Tuning a minibinder against a ketosteroid isomerase-like protein

The target was a ketosteroid isomerase-like protein from Micrococcales, possibly a single domain. Its site combined hydrophobic strand residues, a polar helix and proline-rich loops.

Target: MNTINDTLTTWADAERRCDAATTDELLTEDFLGIGPVGFQLPKGAWLQRLTDAQLHYEELSLTDVSTREYSDSALAVARLNTRGSARGNPLPTTRSTFHLVRVNDEWRIAGIQHGFIAGAPGSPVPAP

Starting binder, 63 residues: MKKYRPTKEQKREAFRIGRAMLAAYRRRQREAGEESPEDEREFIRMILGWLLFEMPGLLDEDD

Co-folded model of the target and the binder:
Amino acid sequence: MNTINDTLTTWADAERRCDAATTDELLTEDFLGIGPVGFQLPKGAWLQRLTDAQLHYEELSLTDVSTREYSDSALAVARLNTRGSARGNPLPTTRSTFHLVRVNDEWRIAGIQHGFIAGAPGSPVPAP
Amino acid sequence: MKKYRPTKEQKREAFRIGRAMLAAYRRRQREAGEESPEDEREFIRMILGWLLFEMPGLLDEDD
Repeated sequence: MNTINDTLTTWADAERRCDAATTDELLTEDFLGIGPVGFQLPKGAWLQRLTDAQLHYEELSLTDVSTREYSDSALAVARLNTRGSARGNPLPTTRSTFHLVRVNDEWRIAGIQHGFIAGAPGSPVPAP
Repeated sequence: MKKYRPTKEQKREAFRIGRAMLAAYRRRQREAGEESPEDEREFIRMILGWLLFEMPGLLDEDD
């Protein structure tokens, strides 16, 4: 019943609301997250981003979503559009990759990596 | 859940990266003839946003 897009939509809504409990359920226990600067965060640190009141999102949406499914794993790529802040500092729009695995017939996220988009809002890389 | 704390080395690396990004930005603006103190201050805020987005505890005191 749960699809890859269902998991991504629930994740985006949970991130927007800074809902660490819902996010915890969507992530695998060995989850690894990588921010656009390139630091690696295990699940606990990733969730702490949401609970420390550091992030505030007015908008957060996934567009240009594409998925590729391989038996019990999947790769999804989307543009992550944000309007929000980290301690009052603006957040970037990124090209984000989601690594998903099927666990007990539910798609869960095993990895997220955000990357800067040249010329996009909040990117350090100018338009080509 | 145990609170994540970046090491001193991780914090140092984060600030090194931020300085490198700012230096690259300044070079681009200078070469384009578009240097602006207001735009530079906004870019610095963007750098902080990126670092704070992905490193909880970056600005916390070390114990």

All structures and shifts in binding were predicted rather than measured. Each candidate changed the running best, and residues below are the binder's unless labelled as the target's.

The first candidate, G49N, replaced a second-helix glycine that grazed target Ala86 and Asn89 to Leu91. Introducing it brought a large decline in predicted binding. No reliable pose emerged, probably because that loop left little room for a side chain.

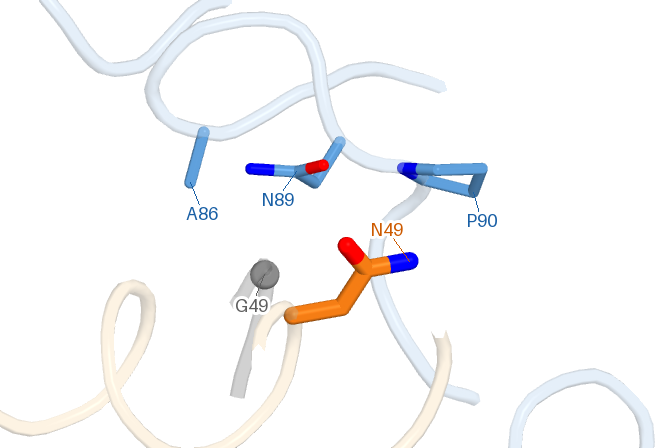
G49N beside target Ala86, Asn89 and Pro90, with the old residue gray, the new orange and the target blue. In every panel, a dashed line is a polar contact in that particular model; the text counts only contacts that most of the models share.

K3I changed a loop lysine resting on target Gln48. With it, the binder was predicted to grip about the same. Isoleucine only brushed that glutamine, suggesting the packing mattered little, and lysine stayed.

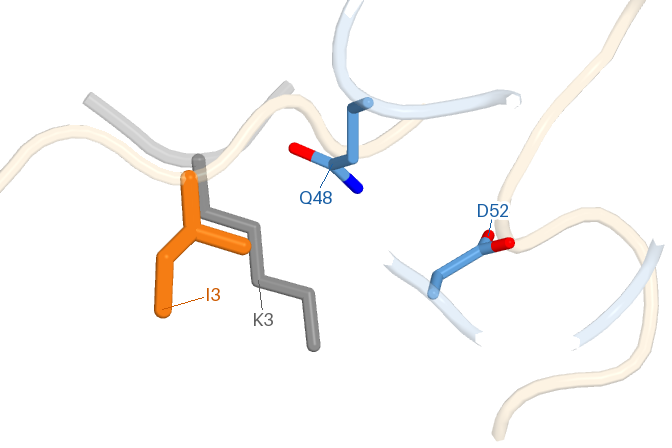
K3I near target Gln48 and Asp52.

K3L+M21L+E54W changed that lysine, a methionine grazing target Phe116, and a second-helix glutamate hydrogen-bonded to the backbone of target Gly35 and Val37. The predicted consequence was weakened binding. The pose was uncertain, but bulky tryptophan may have been a poor substitute for a hydrogen-bond acceptor.

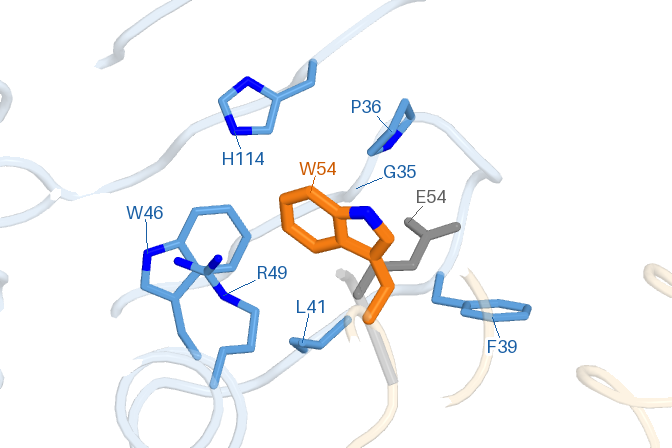
E54W near target Gly35, Phe39 and Trp46.

K3R+M46K changed Lys3, on target Gln48, and second-helix Met46, on target Pro90 and Gly122. Predicted affinity improved, making this the running best. Arg3 kept its packing and added a salt bridge to target Asp52, while Lys46 kept only the glycine contact. Arginine's longer reach plausibly helped, though neither change was tested alone.

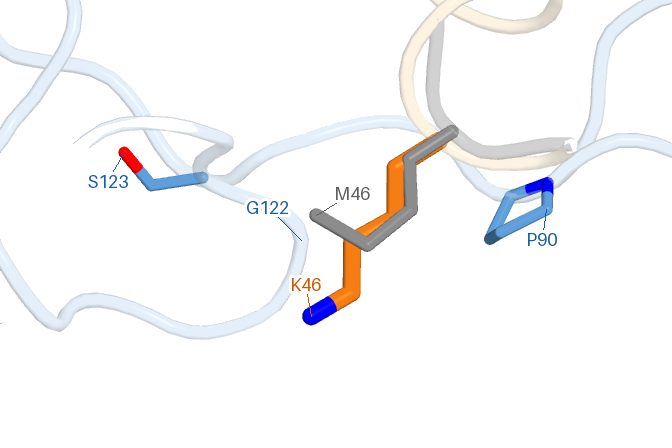
M46K near target Pro90, Gly122 and Ser123.

R3N+R28V+G49S changed the bridging arginine, first-helix Arg28 on target Pro126, and Gly49 beside target Asn89. In modelled binding, it was far inferior to the running best. It found no dependable pose, and both crowding at position 49 and losing the bridge were plausible causes.

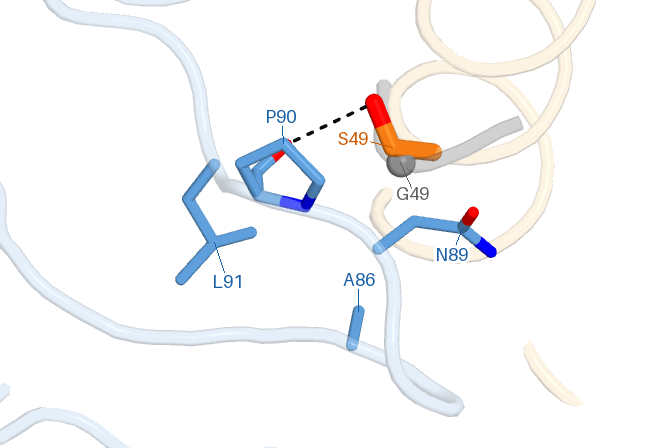
G49S near target Ala86, Asn89 and Leu91.

L51I+P56E changed Leu51, on target Val37, and loop residue Pro56, on target Leu41, Gln48 and Arg49. When it was applied, binding was predicted to weaken sharply. Placement was unresolved, but proline may have been shaping the turn out of the second helix.

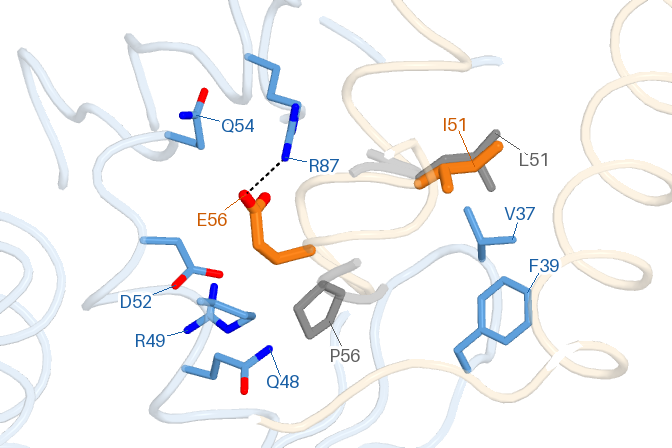
L51I+P56E near target Val37, Gln48 and Arg49.

L48M+W50S+E54D altered the second helix. Leu48 touched target Asn89, Trp50 covered target Val37, Pro92, Phe116 and Pro124, and Glu54 now hydrogen-bonded to the target backbone from Val37 to Phe39. Introducing these gave an improvement in predicted binding, and all were carried forward. Met48 kept its partner, Ser50 touched only target Phe116, and Asp54 retained the hydrogen bonds while adding target Pro36. Smaller side chains may have seated the helix better, though no single change could be credited.

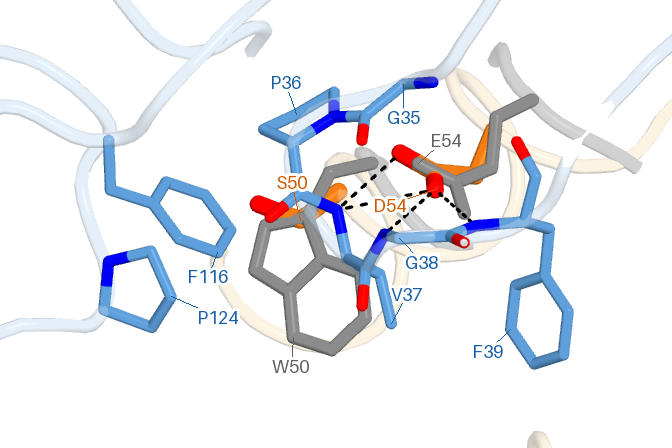
W50S+E54D near target Gly35 to Phe39, Phe116 and Pro124.

R3Q replaced the arginine touching target Gln48 and Asp52. The modelled grip was about the same, so arginine stayed. Glutamine made no lasting contact, suggesting that the salt bridge was dispensable by this stage.

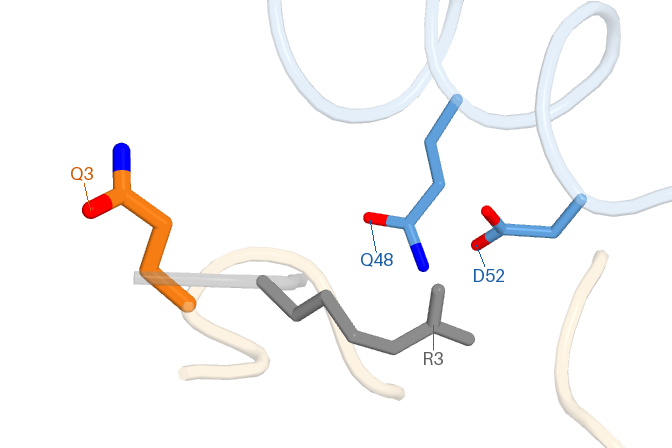
R3Q near target Gln48 and Asp52.

A14L+D54M changed first-helix Ala14, on target Phe39, and the backbone-binding aspartate. The computed consequence was preserved binding, and neither was kept. Leu14 held the same partner, while Met54 gave up the hydrogen bonds and reached target Leu41, Trp46, Arg49 and His114. New packing may have offset the lost polar contacts.

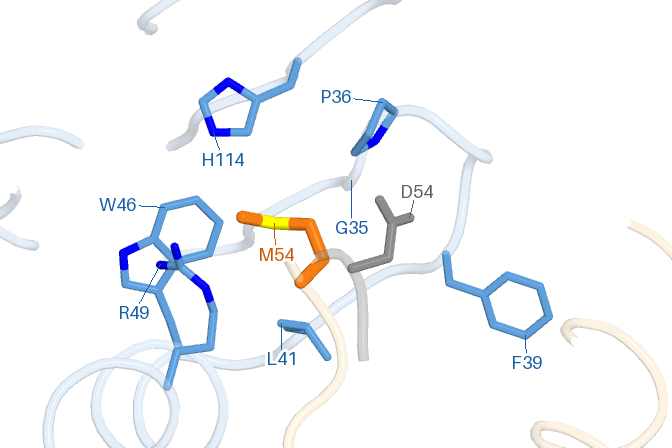
D54M near target Leu41, Trp46 and His114.

Y4L+M48L+S50T changed loop residue Tyr4, on target Leu41 and Ala45, along with Met48 on target Asn89 and Ser50 on target Phe116. Predicted affinity declined steeply. Leu48 and Thr50 kept their partners, but Leu4 traded target Leu41 for target Gly44, and Phe53 lost its contacts with target Arg49 and Leu55. Losing the aromatic ring or putting branched threonine in the helix might have loosened the fit.

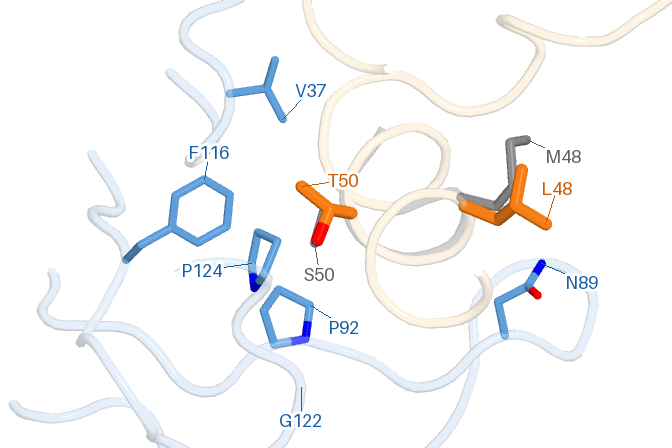
M48L+S50T near target Asn89, Pro92 and Phe116.

R3K+S50P+D54G changed the residues facing target Asp52, Phe116 and the Val37 to Phe39 backbone, respectively. Its predicted binding fell far below the running best, with no trustworthy pose. Proline and glycine both tend to destabilize helices, which may have compounded the loss of aspartate's hydrogen bonds.

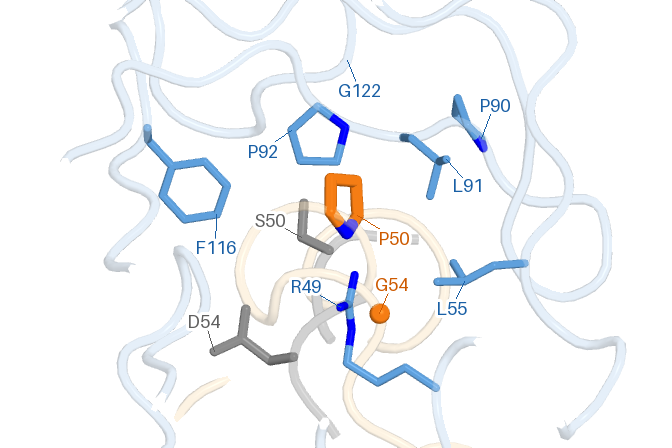
S50P+D54G laid onto the earlier pose, near target Arg49, Pro92 and Phe116.

F43Q+S50P+D54T changed second-helix Phe43, on target Pro124, plus the same serine and aspartate. With these applied, binding was expected to weaken greatly. The binder shifted, leaving Gln43 without a stable contact and Thr54 without the backbone hydrogen bonds. Pro50 touched more of the target than serine had, but may have distorted the helix.

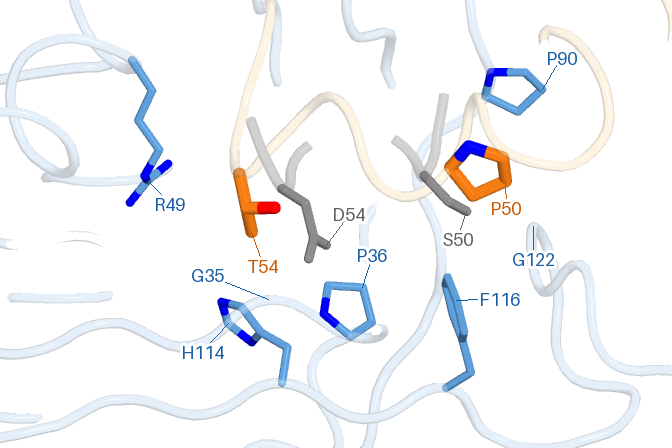
S50P+D54T near target Gly35, Phe116 and Gly122.

Y4H+I17V+G49V changed Tyr4 on target Leu41 and Ala45, first-helix Ile17 on target Val37 and Phe39, and Gly49 beside target Asn89. Introducing them produced a large drop in predicted binding. No convincing pose formed, consistent with crowding at position 49, although the other changes could have contributed.

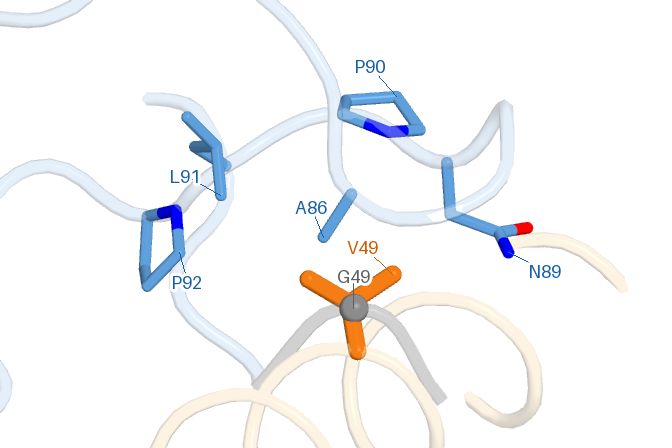
G49V near target Ala86 and Asn89 to Pro92.

R3K+Y4D+L51I changed Arg3 on target Asp52, Tyr4 on target Leu41 and Ala45, and Leu51 on target Val37. This binder was predicted to grip worse. Ile51 kept its partner, Lys3 had no steady one, and Asp4 lost target Leu41 and a backbone hydrogen bond to target Gln48. Since R3Q had been tolerated, the missing tyrosine seemed a likelier cause than the missing bridge.

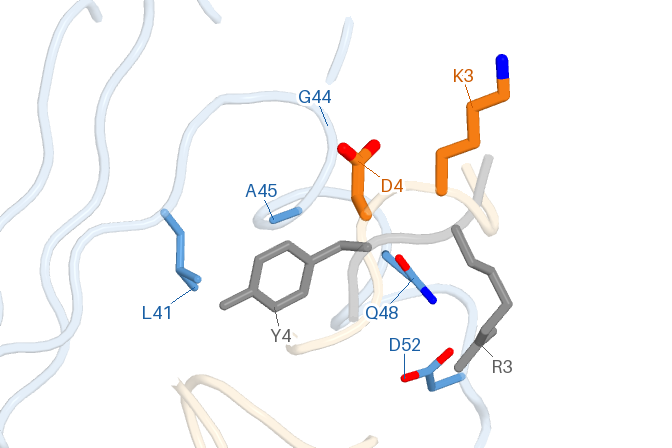
R3K+Y4D near target Leu41, Gln48 and Asp52.

Y4W+S50P+D54G changed that tyrosine, the serine on target Phe116 and the backbone-binding aspartate. The predicted consequence was greatly weakened binding, without a settled pose. Every candidate containing Pro50 fared similarly, suggesting helix disruption, but each had also lost Asp54.

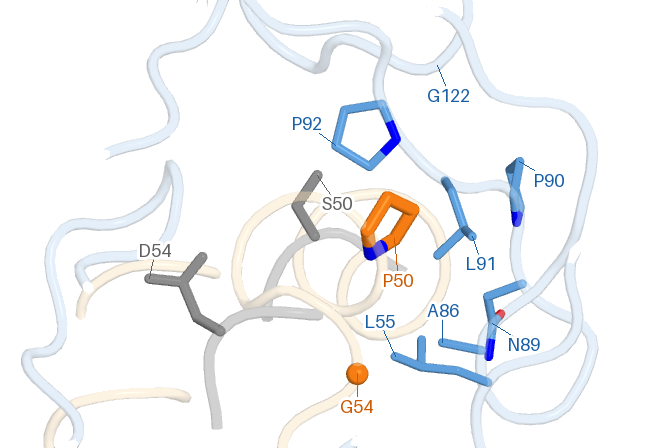
S50P+D54G laid onto the earlier pose, near target Leu55, Pro92 and Gly122.

E13D+F43V+L59W changed residues lying against target Phe39, Pro124 and Arg87, respectively. Computed affinity held steady, and none was kept. Asp13 retained its contact, while Val43 and Trp59 only skimmed theirs. New packing by Met21 and Lys46 may have compensated.

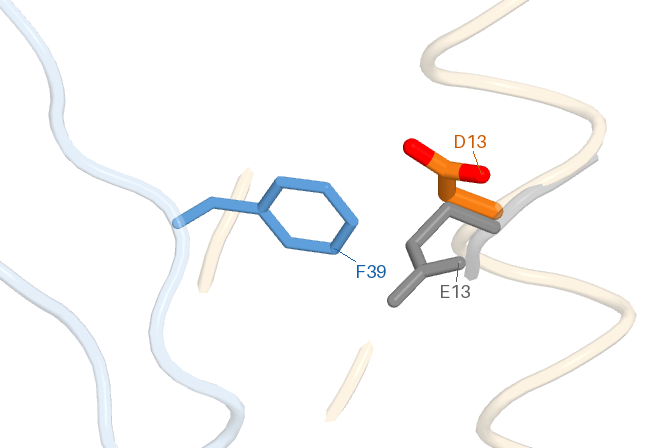
E13D beside target Phe39.

F43Q alone replaced the phenylalanine on target Pro124. In predicted binding it was superior to the running best, and it was kept. Gln43 still lay against that proline and also hydrogen-bonded to its backbone, while Lys46 gained target Ser123 and Pro124. The amide probably suited exposed loop backbone better than a ring, a benefit not seen alongside S50P+D54T.

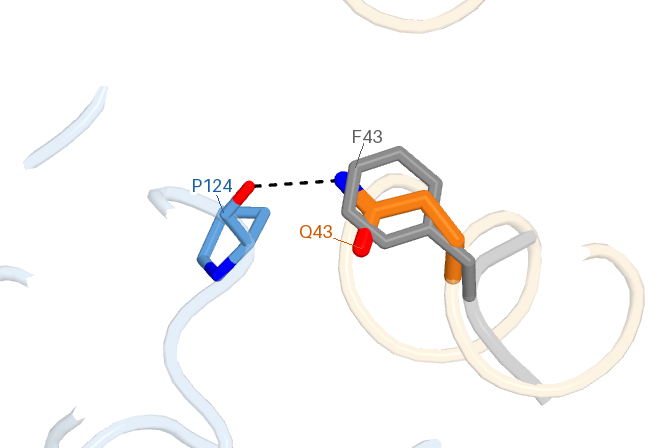
F43Q beside target Pro124.

That candidate was the overall best, carrying K3R+F43Q+M46K+L48M+W50S+E54D. It had a confidently modelled interface and far better predicted binding than the start.

Final binder: MKRYRPTKEQKREAFRIGRAMLAAYRRRQREAGEESPEDEREQIRKIMGSLLFDMPGLLDEDD

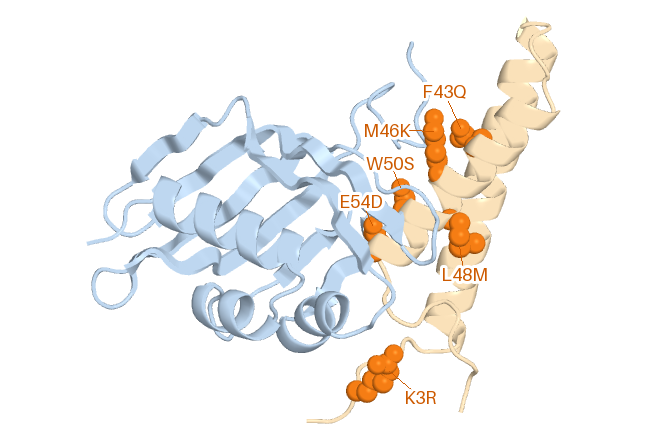
The final complex, with the target pale blue, the binder pale orange and changed side chains as orange spheres.

Overall, the predictions favored an intact second helix with glycine at 49, a hydrogen-bonding glutamine at 43, and small Ser50 together with Asp54, whose carboxylate met the target backbone from Val37 to Phe39. Methionine at 54 was tolerated alongside A14L. Lys46 and Met48 lay against the target's loops, though their individual value was never isolated.

Around these, the favored designs kept aromatic Tyr4 and rigid Pro56 on target Leu41, and hydrophobic Ile17 and Leu51 on target Val37. Phe53, never varied, sat among target Pro36, Leu55, Leu91 and His114. Position 3 was forgiving. The predictions argued most directly against enlarging Gly49 and, from combined changes only, against proline at 50, replacing Tyr4 or Pro56, and glycine, threonine or tryptophan at 54.